User: A phenylalanine sits in the middle of a greasy helical face on the bacterial UPF0102 protein HND56_10485. How does this 74-residue minibinder meet that face?

Target: MTARRTEKQRDKRGFWRKGYFAEEFCRFYLLLHGYRILAHRYKTRLGEIDLIARRGGQIAFIEVKARKTSQGGSEAVQEKSMRRIDNAAKIFLAAHPKHGNCDMRFDVMVVTSFLKRPDWYKNAWQSR

Starting design: MRRRRRLSRRTRRRILRFIAKPLRPLLAVARRLASPSGSSSAEEREEASELLLFYSRLIAMAIEFLQEDREARQ

The two are predicted to dock like this:
């Protein structure tokens, strides 16, 4: 019987650089801009949202992307992902009615380097 | 020249708590790097260095924002 080292430790190191750091960087950047973080990796049966943040009467449902470069202003979110985020946002608001009067916003934040601010695309799509 | 909104006291406290969060892991990393013994692998030292750089960047950004807020209050 051999103890098996999982490839998860190698993936964790890469994940540390791209996924985890990117979300933590965006969370901090939102705090600097006066947002309160309401949820991180909010999961529902119908979808998941990377960050949910509020400032005043605005609530933002945010998709975080880590990339080597920002590929123009059109940082497309796949249609399937839009629907999943939209569904999770509705569930979040139903579960937290104190935010029900907020103006909803769906944003994309793209992290290409921790030496510069994230590219922040506000209102990247609209929910129907 | 657009006036930036000044940070509330609550927001300043949140920023400061967020900066304080990495101090323990940064201290642990600094102690490992200061030790000449080979208790850490090269992989562990590289990961520690990446953590130090990342949190140092966050702290620098927070200081810049807090300095801008202090100047806006004068």
């Amino acid at each position: 019987m051999t103890a098996r080292r999982t490839e998860k430790q190698r993936d964790k190191r890469g994940f540390w650089r791209k996924g985890y750091f990117a979300e933590e960087f965006c969370r901090f950047y939102l705090l600097l801009h006066g947002y309160r973080i309401l949820a991180h990796r909010y999961k529902t049966r119908l979808g998941e949202i990377d960050l949910i943040a509020r400032r005043g009467g605005q609530i933002a449902f945010i998709e975080v992307k880590a990339r080597k470069t920002s590929q123009g202003g059109s940082e497309a979110v796949q249609e399937k992902s839009m629907r999943r985020i939209d569904n999770a946002a509705k569930i979040f608001l139903a579960a937290h009615p104190k935010h029900g009067n907020c103006d909803m916003r769906f944003d994309v934040m793209v992290v290409t380097s921790f030496l510069k601010r994230p590219d922040w695309y506000k209102n990247a799509w609209q929910s129907r | 020249m657009r006036r930036r909104r000044r940070l509330s006291r609550r927001t300043r406290r949140r920023i400061l708590r967020f900066i304080a969060k990495p101090l323990r892991p940064l201290l642990a990393v600094a102690r490992r790097l200061a030790s000449p013994s080979g208790s850490s692998s090269a992989e562990e030292r590289e990961e520690a260095s990446e953590l130090l750089l990342f949190y140092s960047r966050l702290i620098a950004m927070a200081i810049e924002f807090l300095q801008e807020d202090r100047e806006a209050r004068q």

Advisor: All structures and binding effects here are computed, not measured. That phenylalanine is target Phe28, and both binder helices rest on it, through Phe18 and Ile19 in the first and Leu58, Met61 and Ala62 in the second. The second helix also covers target Phe21, Phe25 and Leu32, while its Glu46 and Glu50 pair with target Arg13 and Arg17.

User: Does the F18H candidate lose affinity for the target?

Advisor: No, predicted affinity is preserved. Binder Phe18 lies against target Glu24, Arg27, Phe28 and Leu31, whereas histidine keeps Phe28 and Leu31 in a shifted pose. The phenyl ring seems dispensable. The starting design remains the current lead.

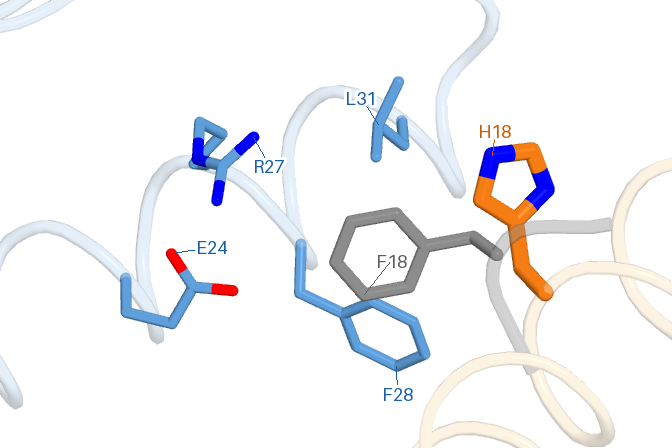
F18H is shown with the old side chain in gray, the new one in orange, and target Glu24, Arg27, Phe28 and Leu31 in blue. Here and below, any dashes link polar atoms that lie close in one sampled model; the text follows the consensus of the predictions, so the two can differ.

User: If we swap in L7V+R14Y+K21F+E46A, does the binder hold on any differently?

Advisor: Yes, it is predicted to lose hold. The substitutions remove binder Arg14 and Lys21 from beside the like-charged target Arg36 and Arg27, but also eliminate the salt bridge to target Arg13 and shorten binder Leu7, which grazes target Leu32. No reliable pose emerges to show which change matters.

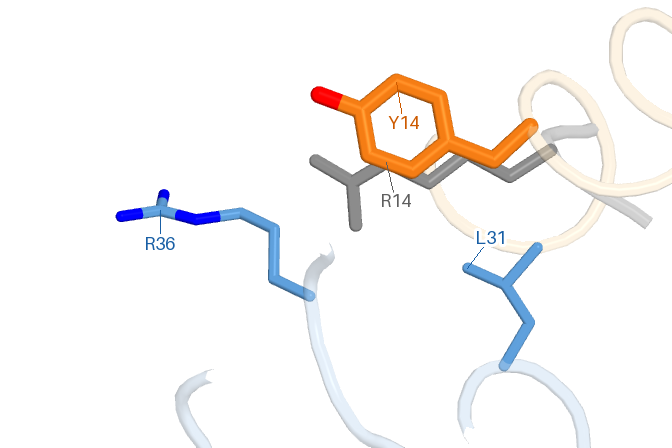
R14Y is shown with target Leu31 and Arg36.

User: Would R6I hurt the binder's grip?

Advisor: No, binding is expected to hold steady. Binder position 6 is in a loop, where neither arginine nor isoleucine makes lasting contact with the target. The substitution is not kept.

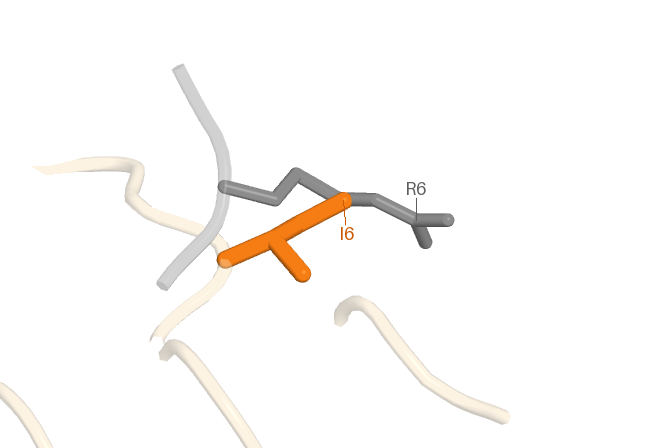
R6I is shown, with no target residue near enough to draw.

User: Does E50F cost any affinity?

Advisor: No, it gains predicted affinity and becomes the current lead. Binder position 50 trades its salt bridge with target Arg17 for contact with target Phe21 and Phe114. Joining that aromatic cluster probably offers more than a charge pair that competes with water. Elsewhere, binder Arg14 loses its close charge encounter with target Arg36 and hydrogen-bonds to the backbone of target Tyr35.

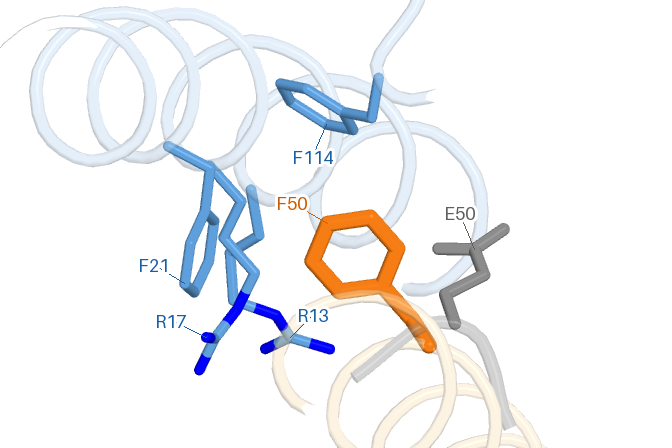
E50F is shown with target Arg13, Arg17, Phe21 and Phe114.

User: With F50S+L58H swapped in, does the hold change?

Advisor: Yes, the modelled hold is far weaker, with no dependable pose. Serine removes the binder ring lying against target Phe21 and Phe114, and histidine puts a polar group where binder Leu58 meets target Phe25 and Phe28. Both plausibly spoil hydrophobic packing, though their effects cannot be separated.

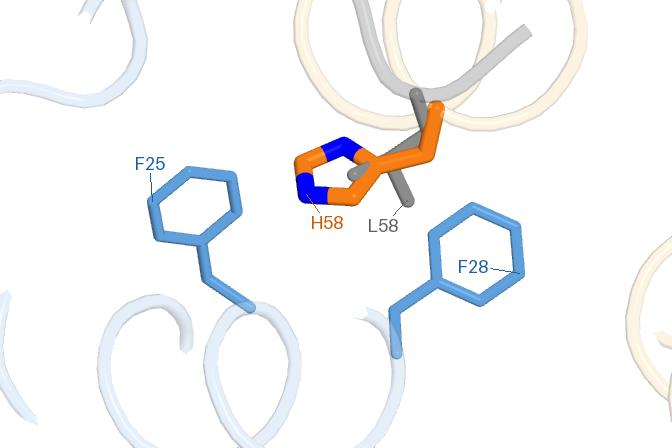
L58H is shown with target Phe25 and Phe28.

User: Would R4L+R57M hurt the grip?

Advisor: Yes, it is predicted to weaken binding, and the binder's placement becomes uncertain. Binder Arg4, in the loop, only brushes target His33, but binder Arg57 leans on target Leu115 and hydrogen-bonds to the backbone of target Phe114. A methionine side chain cannot donate that bond, which may contribute.

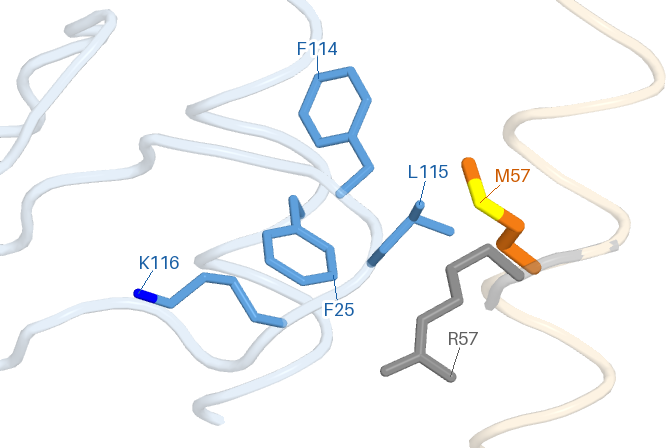
R57M is shown with target Phe25, Phe114, Leu115 and Lys116.

User: Does the F50L candidate lose affinity?

Advisor: Yes, affinity is lost in the prediction. Leucine meets target Lys12 and Phe15 instead of Phe21 and Phe114. Binder Glu43 gains a salt bridge to target Lys8, while binder Met61 leaves target Tyr29 and binder Arg14 loses its hydrogen bond. Hydrophobicity alone appears insufficient at position 50, where a flat phenyl ring may fit better.

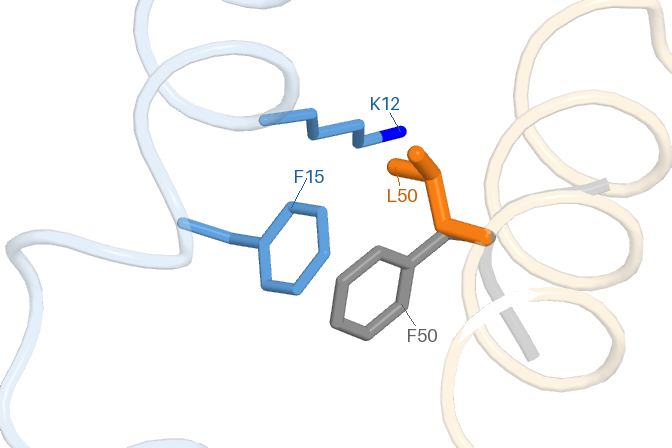
F50L is shown with target Lys12 and Phe15, with the old binder laid onto the new pose.

User: If we swap in R14L+F50W+R57K+F65M, is the hold any different?

Advisor: Yes, the computed hold drops sharply. The candidate replaces both binder arginines that bond to the target backbone, enlarges the ring at position 50, and removes binder Phe65 from target Leu32 and His33. Without a trustworthy pose, and with so much changed together, no single substitution can be blamed.

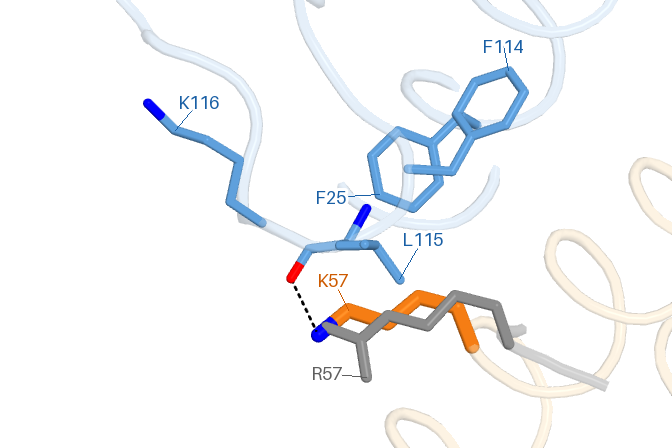
R57K is shown with target Phe25, Phe114, Leu115 and Lys116.

User: Would F18D hurt the binder's grip on the target?

Advisor: No, it is predicted to improve it, making this the current lead. The contacts do not readily explain why. Binder Phe18 rests on target Phe28, while aspartate only skims Phe28 and Leu31. Binder Phe65 gains contact with target Arg117, but binder Met61 leaves target Phe28 and the hydrogen bond from binder Arg14 disappears.

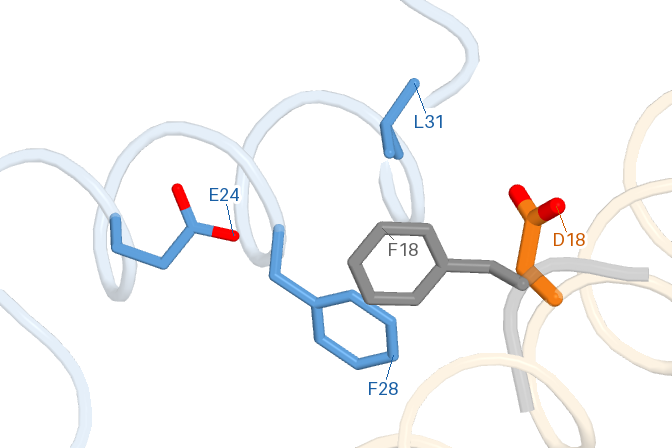
F18D is shown with target Glu24, Phe28 and Leu31.

User: Does I15V give up affinity?

Advisor: No, computed affinity is about the same. In the binder's first helix, valine reaches target Leu32 as isoleucine does, so the extra carbon seems unnecessary. Binder Met61 regains target Phe28, but the current lead stays unchanged.

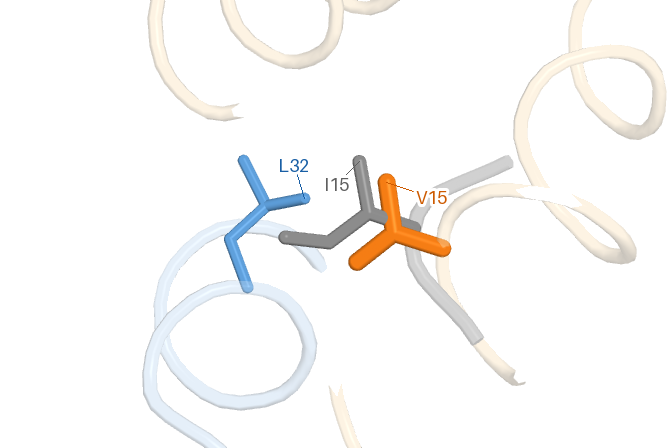
I15V is shown with target Leu32.

User: Does the binder hold on differently with R5S+F65D?

Advisor: Yes, its predicted hold is much poorer, and no clear pose is found. Binder Arg5 has no stable contact, whereas binder Phe65 nestles among target Tyr29, Leu32, His33 and Arg117. A small, charged aspartate on that largely nonpolar patch is the likelier cause, although it is not tested alone.

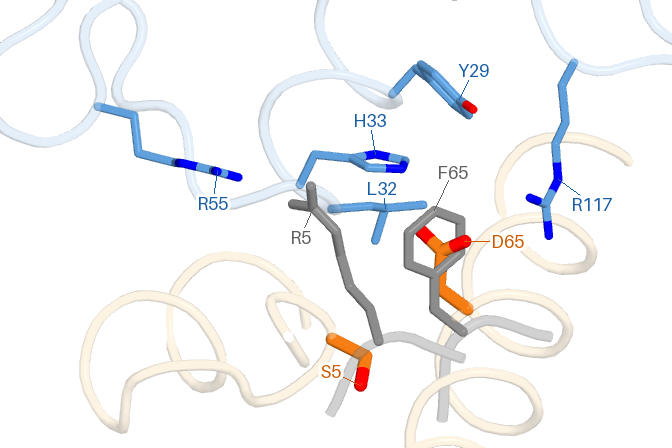
F65D and R5S are shown with target Tyr29, Leu32, His33, Arg55 and Arg117.

User: Would I15V+P22Y+E46A+S49E hurt the grip?

Advisor: No, binding is expected to improve, and all four substitutions enter the current lead. Binder Pro22 touches target Phe28; tyrosine keeps that contact and adds hydrogen bonds to target Glu24 and Arg27. Replacing proline may also steady the first helix. Binder Val15 touches target Leu31 as well as Leu32, while positions 46 and 49 make no lasting contact before or after.

The pose shifts, pairing binder Asp18 with target Arg27 and separating binder Glu64, Phe65 and Glu68 from target Arg117. The tyrosine is an appealing explanation, but the gain belongs to the whole set.

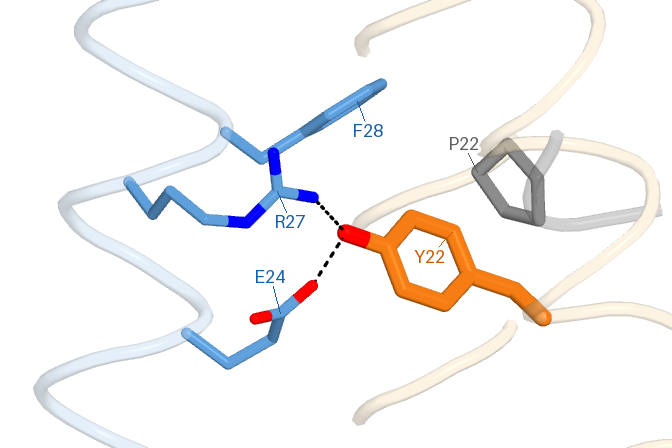
P22Y is shown with target Glu24, Arg27 and Phe28.

User: Does the F65M candidate lose affinity?

Advisor: Yes, predicted affinity falls. Both side chains touch target Leu32, so the contacts leave the loss unexplained. Flexible methionine may simply cost more to hold in place.

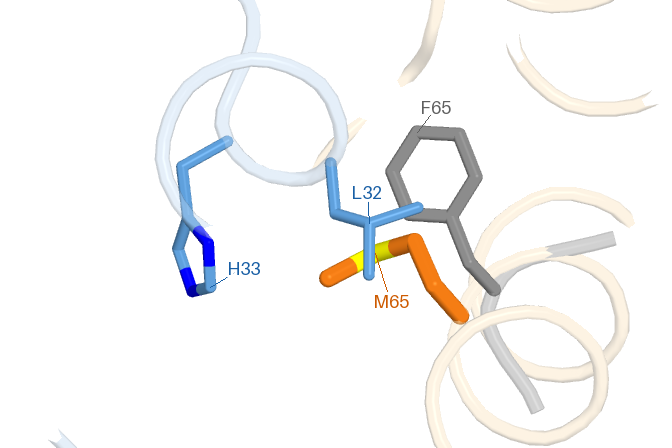
F65M is shown with target Leu32 and His33.

User: If we swap in R5L+F65L, does the hold change?

Advisor: Yes, the binder is predicted to hold on better, and this becomes the current lead. In the loop, binder Leu5 settles against target Leu32, which arginine only grazes. Binder Leu65 keeps target Leu32 and adds Leu31, although binder Val15 loses both and binder Arg14 approaches the like-charged target Arg27. The leucines of the two proteins may mesh well, but neither substitution is tested separately.

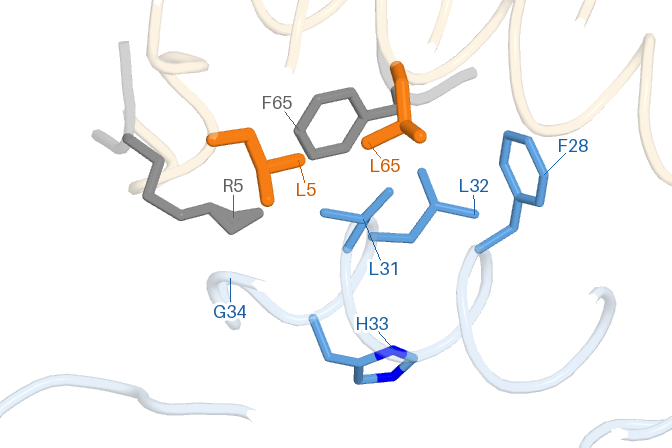
R5L and F65L are shown with target Phe28, Leu31, Leu32, His33 and Gly34, with the old binder laid onto the new pose.

User: Would R2E+L65Y hurt the binder's grip?

Advisor: Yes, it weakens modelled binding. Binder Tyr65 keeps target Leu32 and hydrogen-bonds to His33, but gives up Leu31. The pose shifts, and binder Leu5 comes off target Leu32. Binder position 2, previously free, only brushes target His33. The new hydrogen bond apparently does not repay the lost packing.

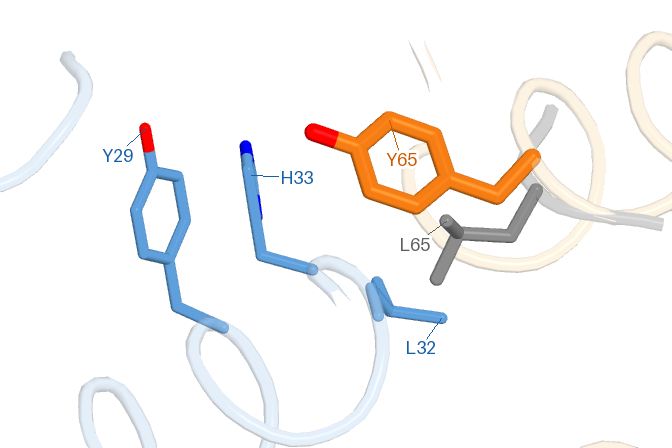
L65Y is shown with target Tyr29, Leu32 and His33, with the old binder laid onto the new pose.

User: Does K21R+E47R+M61L+L65H lose affinity for the target?

Advisor: Yes, computed affinity is lost, and the pose moves. Reversing the charge of binder Glu47 removes its salt bridges to target Arg13 and Arg17. Binder Met61 spans target Phe25, Phe28, Tyr29 and Leu32, whereas leucine reaches only Phe25, and binder His65 loses target Leu31. Binder Arg21, replacing a lysine that skims target Tyr20, pairs with target Glu24 but sits near Arg27. Any of these changes could contribute.

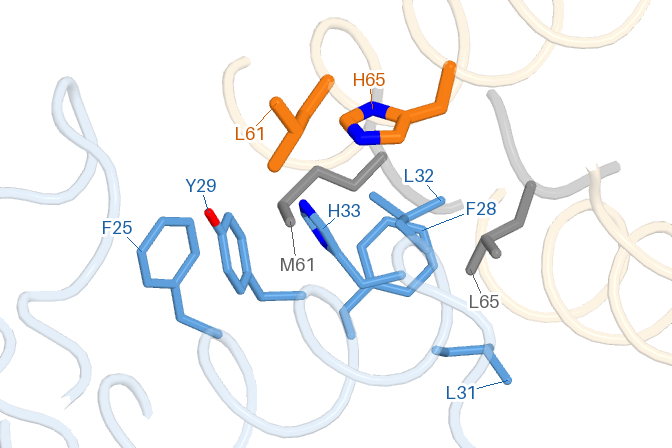
M61L and L65H are shown with target Phe25, Phe28, Tyr29, Leu31, Leu32 and His33.

User: Which design comes out best overall?

Advisor: The candidate carrying R5L+I15V+F18D+P22Y+E46A+S49E+E50F+F65L. It is predicted to bind far better than the start, and its interface is modelled with confidence.

Final design: MRRRLRLSRRTRRRVLRDIAKYLRPLLAVARRLASPSGSSSAEERAEAEFLLLFYSRLIAMAIELLQEDREARQ

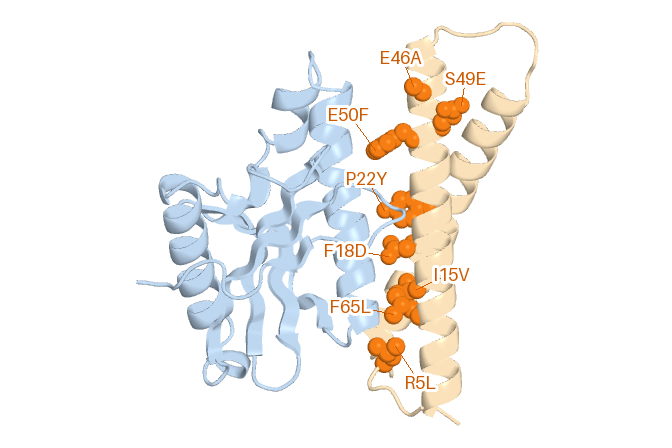
The whole final complex is shown with the target in pale blue, the binder in pale orange, and side chains that differ from the start as orange spheres.

User: What does this target want from a binder?

Advisor: The predictions favor a hydrophobic stripe along the binder's second helix. At one end, binder Phe50 and Phe54 meet target Phe21 and Phe114, with phenylalanine preferred over glutamate or leucine at position 50. In the middle, binder Leu58, Met61 and Ala62 cover target Phe28. At the other end, binder Leu65 and the loop's Leu5 gather around target Leu32, a pairing supported only jointly.

Polar groups suit the edges. Binder Glu47 pairs with target Arg13 and Arg17, and binder Arg57 bonds to the backbone of target Phe114. From the first helix, binder Asp18 pairs with target Arg27, and binder Tyr22 ends up hydrogen-bonded to target Tyr20 and Glu24. Of these, only Asp18 is supported by a lone substitution, and its gain precedes the salt bridge.

The predictions disfavor methionine at binder position 65. Less certainly, because the evidence comes from combined substitutions, they argue against polar residues at 50, 58 or 65, against replacing Arg57 or Met61, and against a positive charge at 47.